The target is a DUF5133 domain-containing protein from Streptomycetaceae, possibly one domain of it: MLMAHPVVLKNLIAQYEALCVLHAEEGSETVRQRMDDVAYTLCVSTGTRDLDTALAAARQQLPGARPEDGSLLTA

Its binding site is mostly helical, with an adjoining loop. The binder is an antibody Fv, starting from these heavy and light chains: VH: QVQLVQSGAEVKKPGASVKVSCKAFGYTFTDRPMHWVRQAPGQGLEWVGWIYPYRGTTRYAQKFQGRVTMTRDTSISTAYMELSRLRSDDTAVYYCARIRGEFYRVLDSWGQGTMVTVSS VL: DIQMTQSPSSVSASVGDRVTIACQASQYIDNDLNWYQQRPGKAPQLLIYAADNLESGVPSRFSGSGSGTDFTLTINSLQPEDFATYYCQQSKKLPYTFGGGTKLEIK

This is the structural model for those sequences.
Amino acid sequence: MLMAHPVVLKNLIAQYEALCVLHAEEGSETVRQRMDDVAYTLCVSTGTRDLDTALAAARQQLPGARPEDGSLLTA
Amino acid sequence: QVQLVQSGAEVKKPGASVKVSCKAFGYTFTDRPMHWVRQAPGQGLEWVGWIYPYRGTTRYAQKFQGRVTMTRDTSISTAYMELSRLRSDDTAVYYCARIRGEFYRVLDSWGQGTMVTVSS
Amino acid sequence: DIQMTQSPSSVSASVGDRVTIACQASQYIDNDLNWYQQRPGKAPQLLIYAADNLESGVPSRFSGSGSGTDFTLTINSLQPEDFATYYCQQSKKLPYTFGGGTKLEIK
């Protein structure tokens, strides 16, 4: 499968980060399930097998990747 | 192989500020929150706050709100905690600690600790 | 904030003894309870996560149990290296809060 359009990837990353903040504030099975769903969708949308790899792949596709925000881009 | 290496001990006067660093090795620094926990001599553990390094999102315990700032430099995989307007009861060992995995709910790796002593 | 009450605050025991440490949360925390061991002068180290899951590399003489508000750490057949301070910690919601600690001393 080809990688999803950058706009889709940007929205998925934003969703995942918002859910991470909610989950860190208070653990919830509902939020955890949503995080799992978004993580799965990120993996499918990037052709990867795990969330860490999916995030790295998706972030590399975003326009204007910022060095201060992405340690992988500065290696 | 995850390792968190903290900056060295600090001695400060009341009213000053201190900035402690925590350099991460063995994982992708931006993918997991970093927590800060402190321990006064002979006392228990107290959560200070956390930072999510990718965008720098922070949360602080209410007791430290307005005195603590957590930042990071993603280019060197390093988190920072700065505590201002120091008081003698801020004397403690300050630990950074990482959350395990994708659910961010257990502190599975800890730095060695940084002793901050506040005395006149 | 969720208060964590840990008992006893200290216990004296001999090598080979069985020790039980209790931890009670002020409200329901599911199984979001972790146990840490801290040796003098060292950082805390994870022993047990999610109430009853043993961290990799932790000896099987350690076990955890409980859910909801009442939790227990058990150490069977104490070894010399087990004399340390033990903390429970809830991870249900921020701020994360810790029990007051249980210092395990050699008798």
């Amino acid at each position: 499968m080809l990688m999803a359009h950058p706009v889709v990837l940007k929205n998925l990353i934003a969703q995942y980060e918002a859910l991470c903040v909610l989950h860190a504030e208070e653990g919830s099975e509902t939020v955890r399930q949503r995080m799992d769903d978004v993580a799965y969708t990120l993996c499918v949308s990037t052709g990867t097998r795990d969330l860490d790899t999916a995030l790295a792949a998706a972030r590399q596709q975003l326009p204007g990747a910022r060095p201060e925000d992405g340690s992988l881009l500065t290696a | 192989q995850v390792q968190l290496v903290q900056s060295g001990a600090e001695v400060k006067k009341p009213g000053a500020s201190v900035k402690v660093s925590c350099k991460a090795f063995g994982y992708t620094f931006t993918d997991r929150p970093m927590h800060w926990v402190r321990q006064a001599p002979g006392q228990g553990l107290e959560w200070v706050g956390w930072i999510y390094p990718y965008r720098g999102t922070t949360r602080y315990a209410q007791k430290f709100q307005g005195r603590v700032t957590m930042t990071r430099d993603t280019s060197i995989s390093t988190a920072y905690m700065e505590l201002s307007r120091l008081r003698s009861d801020d004397t403690a060992v300050y630990y950074c600690a990482r959350i395990r995995g994708e659910f961010y709910r257990v502190l599975d790796s800890w730095g060695q600790g940084t002793m901050v002593t506040v005395s006149s | 904030d969720i208060q964590m009450t840990q008992s006893p605050s200290s216990v004296s025991a001999s090598v080979g003894d069985r020790v039980t440490i209790a931890c009670q949360a002020s409200q329901y925390i599911d199984n979001d309870l972790n146990w840490y061991q801290q040796r003098p002068g060292k950082a805390p180290q994870l022993l047990i996560y999610a109430a009853d899951n043993l961290e990799s590399g932790v000896p099987s003489r350690f076990s955890g149990s409980g859910s909801g508000t009442d939790f227990t750490l058990t150490i069977n057949s104490l070894q010399p290296e087990d004399f340390a301070t033990y903390y429970c910690q809830q991870s249900k919601k921020l701020p994360y809060t810790f029990g007051g600690g249980t210092k395990l001393e050699i008798k």

Numbering runs sequentially along each chain, not by an antibody scheme. On the target, C20, V21 and A24 form a nonpolar patch between the acidic E17 and E25. Every structure and effect described here comes from computational prediction, with no binding measured.

Heavy-chain Y54 rests against target E17 and R59, and heavy-chain R105 against target H23. Does pairing Y54W with R105Q do anything to binding at all?

Yes, it weakens predicted binding. The candidate cannot be placed reliably, and neither replacement can be blamed alone.

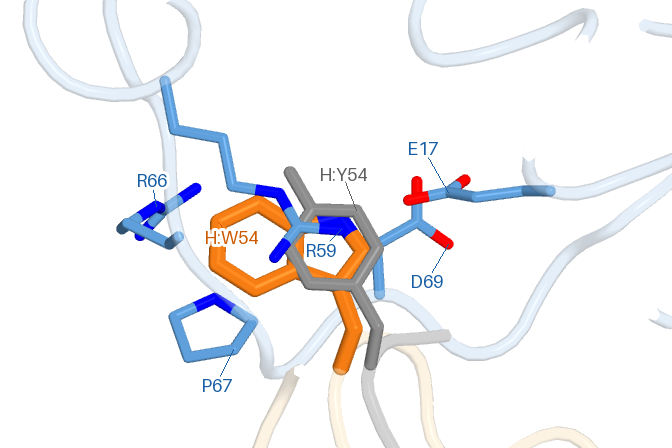
Heavy-chain Y54W is shown with the old side chain gray, the new one orange, and target residues including E17 and R59 blue. In every panel, a dashed line is a polar contact in that particular model; the description keeps to bonds found in a majority of the models.

Does heavy-chain Y54M, replacing the ring that lies on target E17 and R59, strengthen binding?

No, predicted binding stays about the same. The pose shifts, but methionine touches both residues, suggesting that the ring is dispensable.

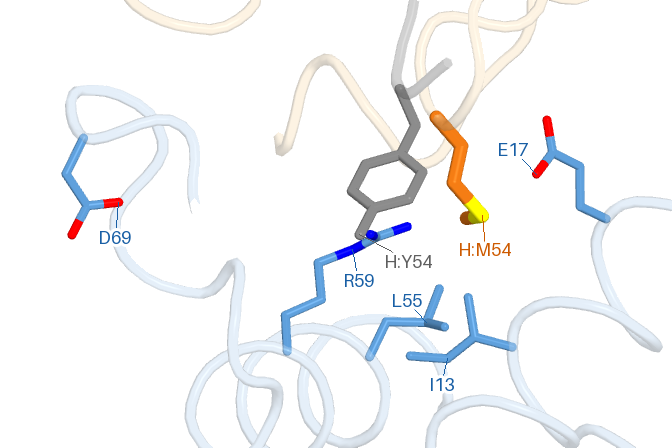
Heavy-chain Y54M is shown with target E17 and R59.

Heavy-chain R105 leans on target H23. Does the R105N candidate hold on as well as before?

Yes, about as well in the model. Asparagine hydrogen-bonds to target H23, perhaps making up for the lost packing, and light-chain D32 gains a salt bridge to target R32. Neutral replacements like this are not carried forward.

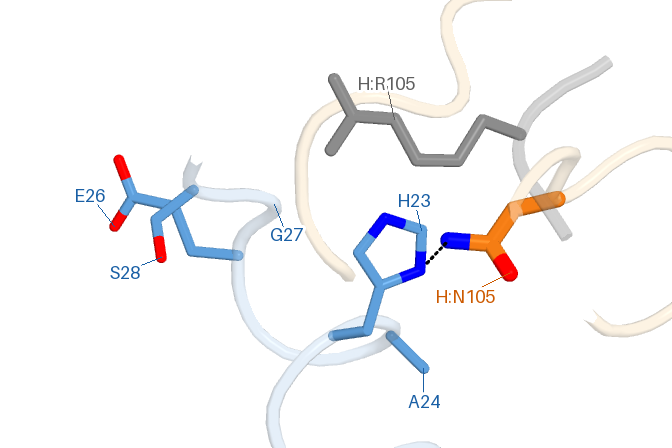
Heavy-chain R105N is shown with target H23 and A24.

Heavy-chain R55 forms a salt bridge with target E17. How would R55Y change engagement?

It is predicted to weaken engagement. No dependable pose emerges, but an uncharged tyrosine cannot keep the salt bridge, which may explain the drop.

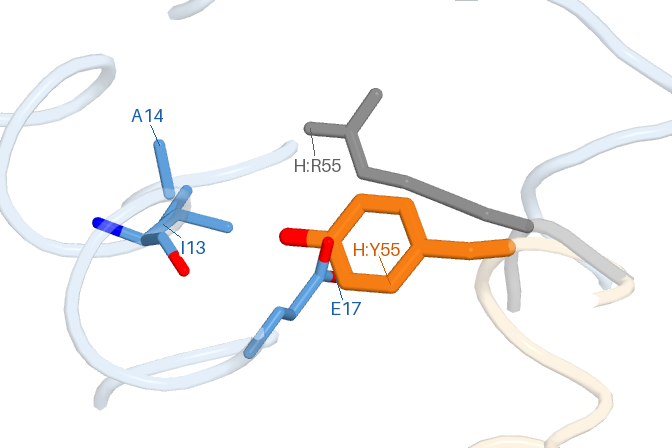
Heavy-chain R55Y is laid onto the earlier pose beside target A14 and E17.

Does heavy-chain R59P, removing an arginine paired with target E25, improve binding?

No, computed binding is worse, so the starting sequence remains the working design. The pose is uncertain, though proline gives up the charge and may also distort the backbone.

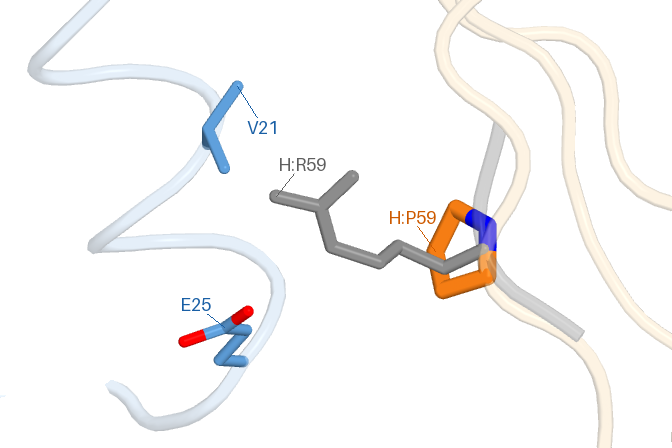
Heavy-chain R59P is shown with target V21 and E25.

Heavy-chain E102, in CDR-H3, only grazes target Y16, M35 and L51. Is binding diminished by E102P?

No, predicted binding is enhanced, and this becomes the working design. Proline settles against target Y16 and C20, whose largely nonpolar surface probably suits it better than a charged glutamate.

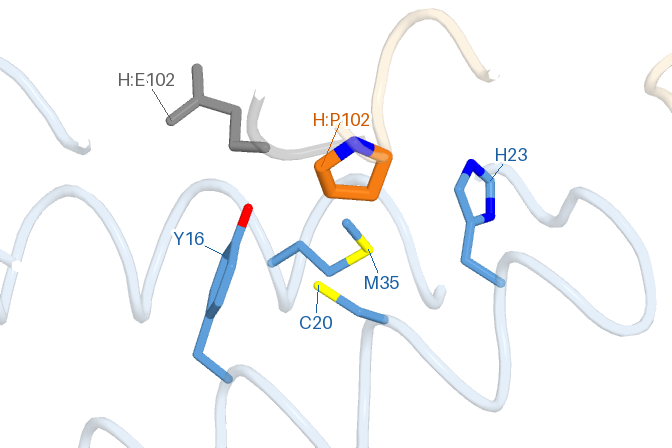
Heavy-chain E102P is shown with target Y16 and C20, the old binder laid onto the new pose.

Heavy-chain P33 makes no consistent contact, while light-chain L94 touches target A24 and E25 and shares a backbone hydrogen bond with the latter. Do P33F and L94P together affect binding at all?

Yes, they strengthen it in the model, and both join the working design. Phenylalanine covers target C20, V21 and A24, the new proline rests on target E25, and light-chain Y96 gains a hydrogen bond to the target A24 backbone. Burying the nonpolar patch plausibly helps, but the two replacements' effects cannot be separated.

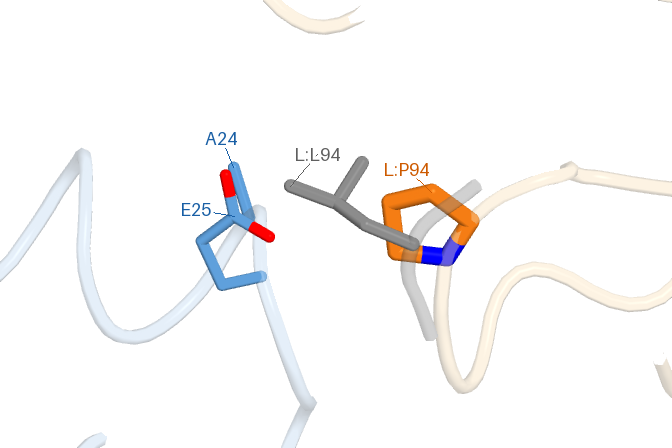
Light-chain L94P is shown with target A24 and E25.

Heavy-chain Y52 lies against target E17 and V21, and light-chain Y96 bonds to the target A24 backbone. Does combining Y52N with Y96L strengthen binding?

No, predicted binding gets far weaker, with no trustworthy pose. Lost aromatic packing, the lost hydrogen bond or both could be responsible.

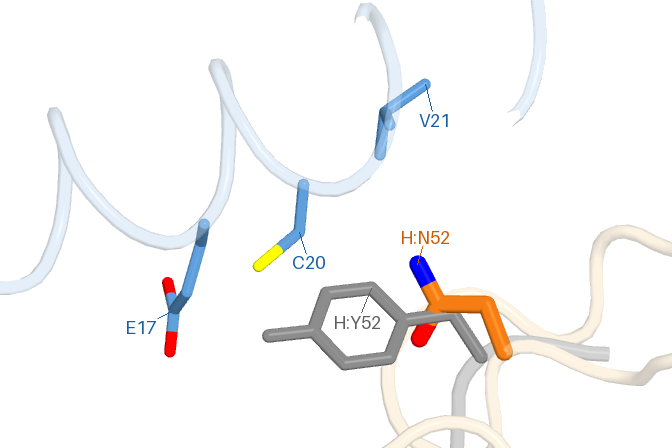
Heavy-chain Y52N is shown with target E17, C20 and V21.

With heavy-chain Y54H replacing the tyrosine against target E17 and R59, does the antibody still hold on as well?

Yes, it is expected to hold about equally. Histidine hydrogen-bonds to both residues, so adding polar bonds here is apparently not enough for a gain.

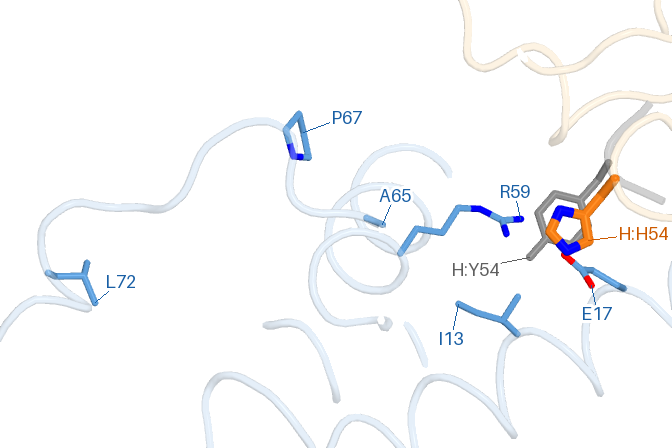
Heavy-chain Y54H is shown with target E17 and R59.

How would heavy-chain Y54W alone, enlarging the ring beside target E17 and R59, change engagement?

It leaves modelled engagement essentially unchanged. Tryptophan meets the same two residues, and its extra surface seems to add little.

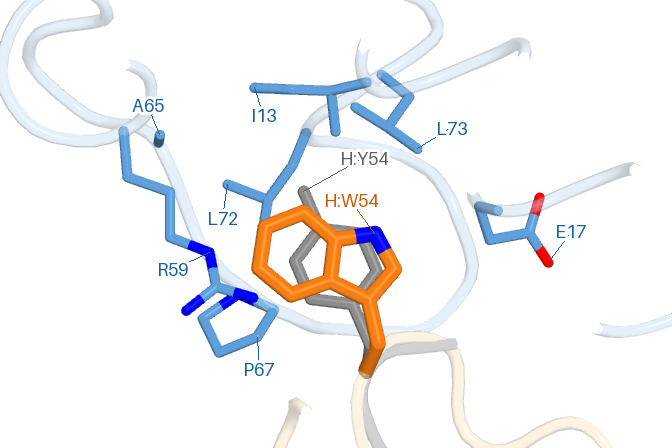
Heavy-chain Y54W is shown with target I13, E17 and R59.

Does heavy-chain Y54S, removing that ring from target E17 and R59, improve binding?

Yes, by a large predicted margin, and it enters the working design. Serine hydrogen-bonds to target E17, while neighbouring heavy-chain R55 now packs against that glutamate and bonds to the target A14 backbone. Since histidine also bonded there without benefit, serine's small size probably matters, giving the arginine room to settle.

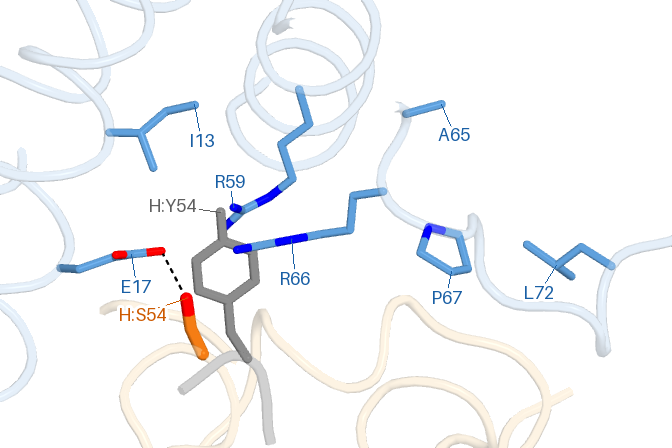
Heavy-chain Y54S is shown with target E17 and R59.

Heavy-chain T28 scarcely reaches target D69, and heavy-chain S54 hydrogen-bonds to target E17. Is binding diminished with T28S and S54L together?

Yes, predicted binding falls sharply. The new serine touches target L72, leucine merely rests on target E17, and heavy-chain R55 loses its contacts with target A14 and A18. Renewed bulk beside that arginine is a plausible cause, though neither replacement is tested alone.

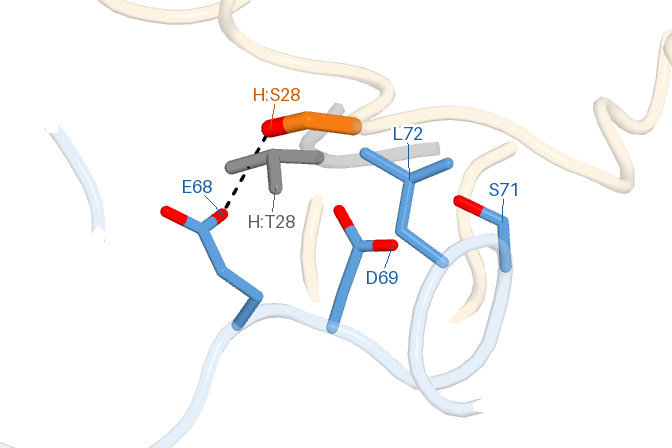
Heavy-chain T28S is shown with target D69 and L72.

Heavy-chain R105 now both touches and hydrogen-bonds to target H23. Does R105S do anything to binding?

Yes, it greatly weakens computed binding. Serine finds no lasting contact, the pose moves, and heavy-chain R59 loses its salt bridge to target E25. Serine may be too short to reach the histidine, which asparagine managed in an earlier design.

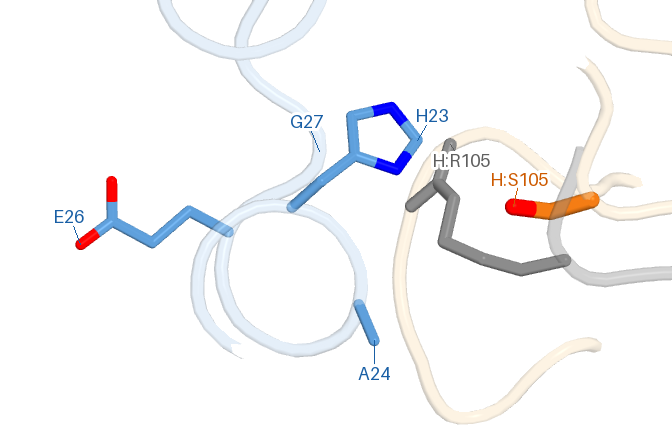
Heavy-chain R105S is shown with target H23 and A24.

Light-chain K93 sits against target E26. Does K93R strengthen binding?

No, predicted binding hardly changes. Arginine and neighbouring light-chain K92 both form salt bridges with target E26, but these bring no clear benefit, and the contacts do not explain why.

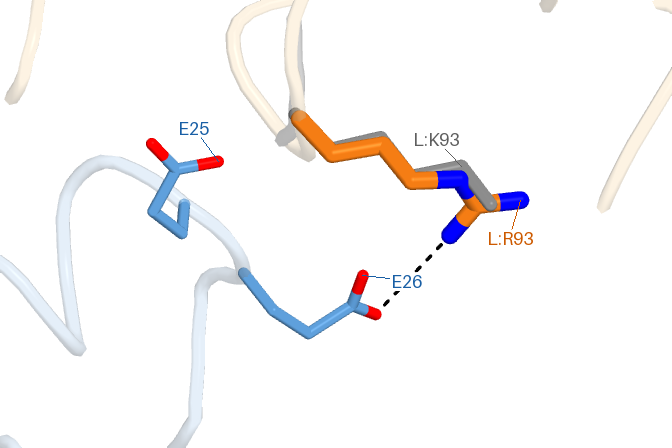
Light-chain K93R is shown with target E25 and E26.

Heavy-chain Y52 spans target E17, C20 and V21. Does the Y52F candidate hold on as well as before?

Yes, its modelled hold is similar. Phenylalanine still meets target E17 and V21, suggesting that the hydroxyl contributes little.

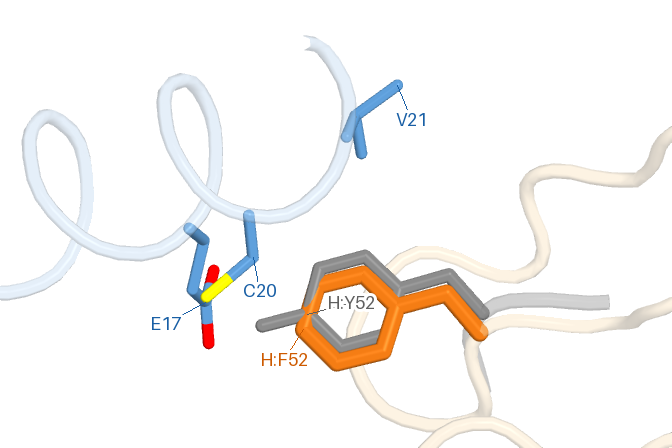
Heavy-chain Y52F is shown with target E17, C20 and V21.

Heavy-chain S54 bonds to target E17, while light-chain K92 touches target E26 and bonds to the target G27 backbone. How would S54Y with K92Y change engagement?

The pair is predicted to weaken it greatly. Light-chain Y92 keeps the backbone bonds but packs against target G27 instead of E26. Heavy-chain Y54 returns to target E17 and R59, and heavy-chain R55 loses its packing and its bond to target A14. Undoing the beneficial serine likely accounts for much of the loss, while the effect of K92Y alone is unknown.

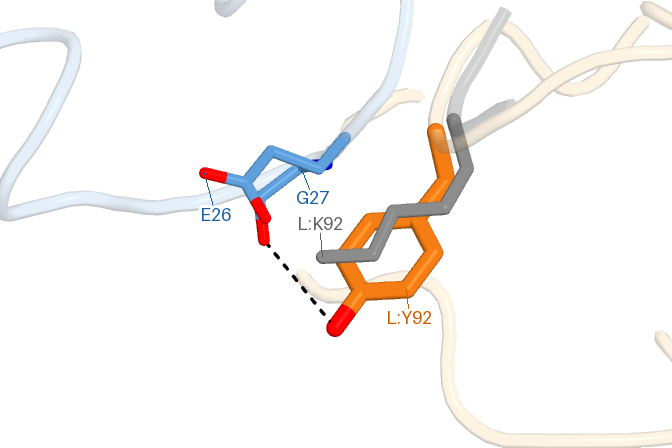
Light-chain K92Y is shown with target E26 and G27.

Which design comes out best overall?

The one carrying heavy-chain P33F, Y54S and E102P with light-chain L94P is predicted to bind far better than the start, through a confidently modelled interface: VH: QVQLVQSGAEVKKPGASVKVSCKAFGYTFTDRFMHWVRQAPGQGLEWVGWIYPSRGTTRYAQKFQGRVTMTRDTSISTAYMELSRLRSDDTAVYYCARIRGPFYRVLDSWGQGTMVTVSS VL: DIQMTQSPSSVSASVGDRVTIACQASQYIDNDLNWYQQRPGKAPQLLIYAADNLESGVPSRFSGSGSGTDFTLTINSLQPEDFATYYCQQSKKPPYTFGGGTKLEIK

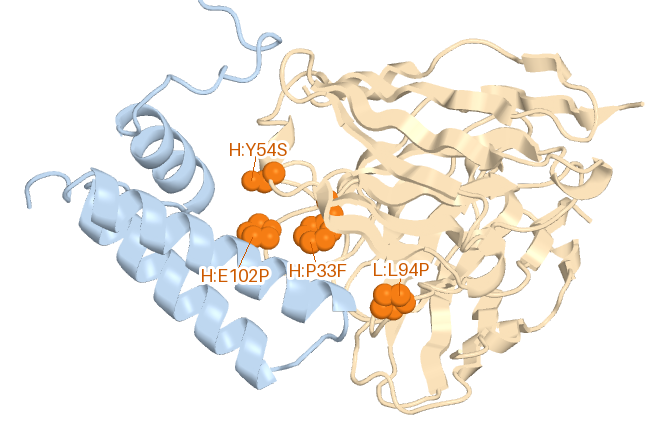
The final complex shows the target in pale blue, the binder in pale orange, and side chains that differ from the start as orange spheres.

What does this target want from a binder?

The predictions favor nonpolar cover for its helical surface: aromatic rings at heavy-chain 33, 50 and 52 across target C20, V21 and A24, and proline rather than glutamate at heavy-chain 102 beside target Y16. The support for heavy-chain F33 comes only in combination with light-chain P94.

Around that core, they favor arginines at heavy-chain 55 and 59 for target E17 and E25, a small hydrogen-bonding residue such as serine at heavy-chain 54, and arginine or asparagine at heavy-chain 105 to reach target H23. Light-chain K92 and Y96 add hydrogen bonds to the target backbone.

They argue against bulk at heavy-chain 54, removing either salt-bridging arginine in CDR-H2, shortening heavy-chain 105 to serine, and stripping the rings from heavy-chain 52 and light-chain 96 together.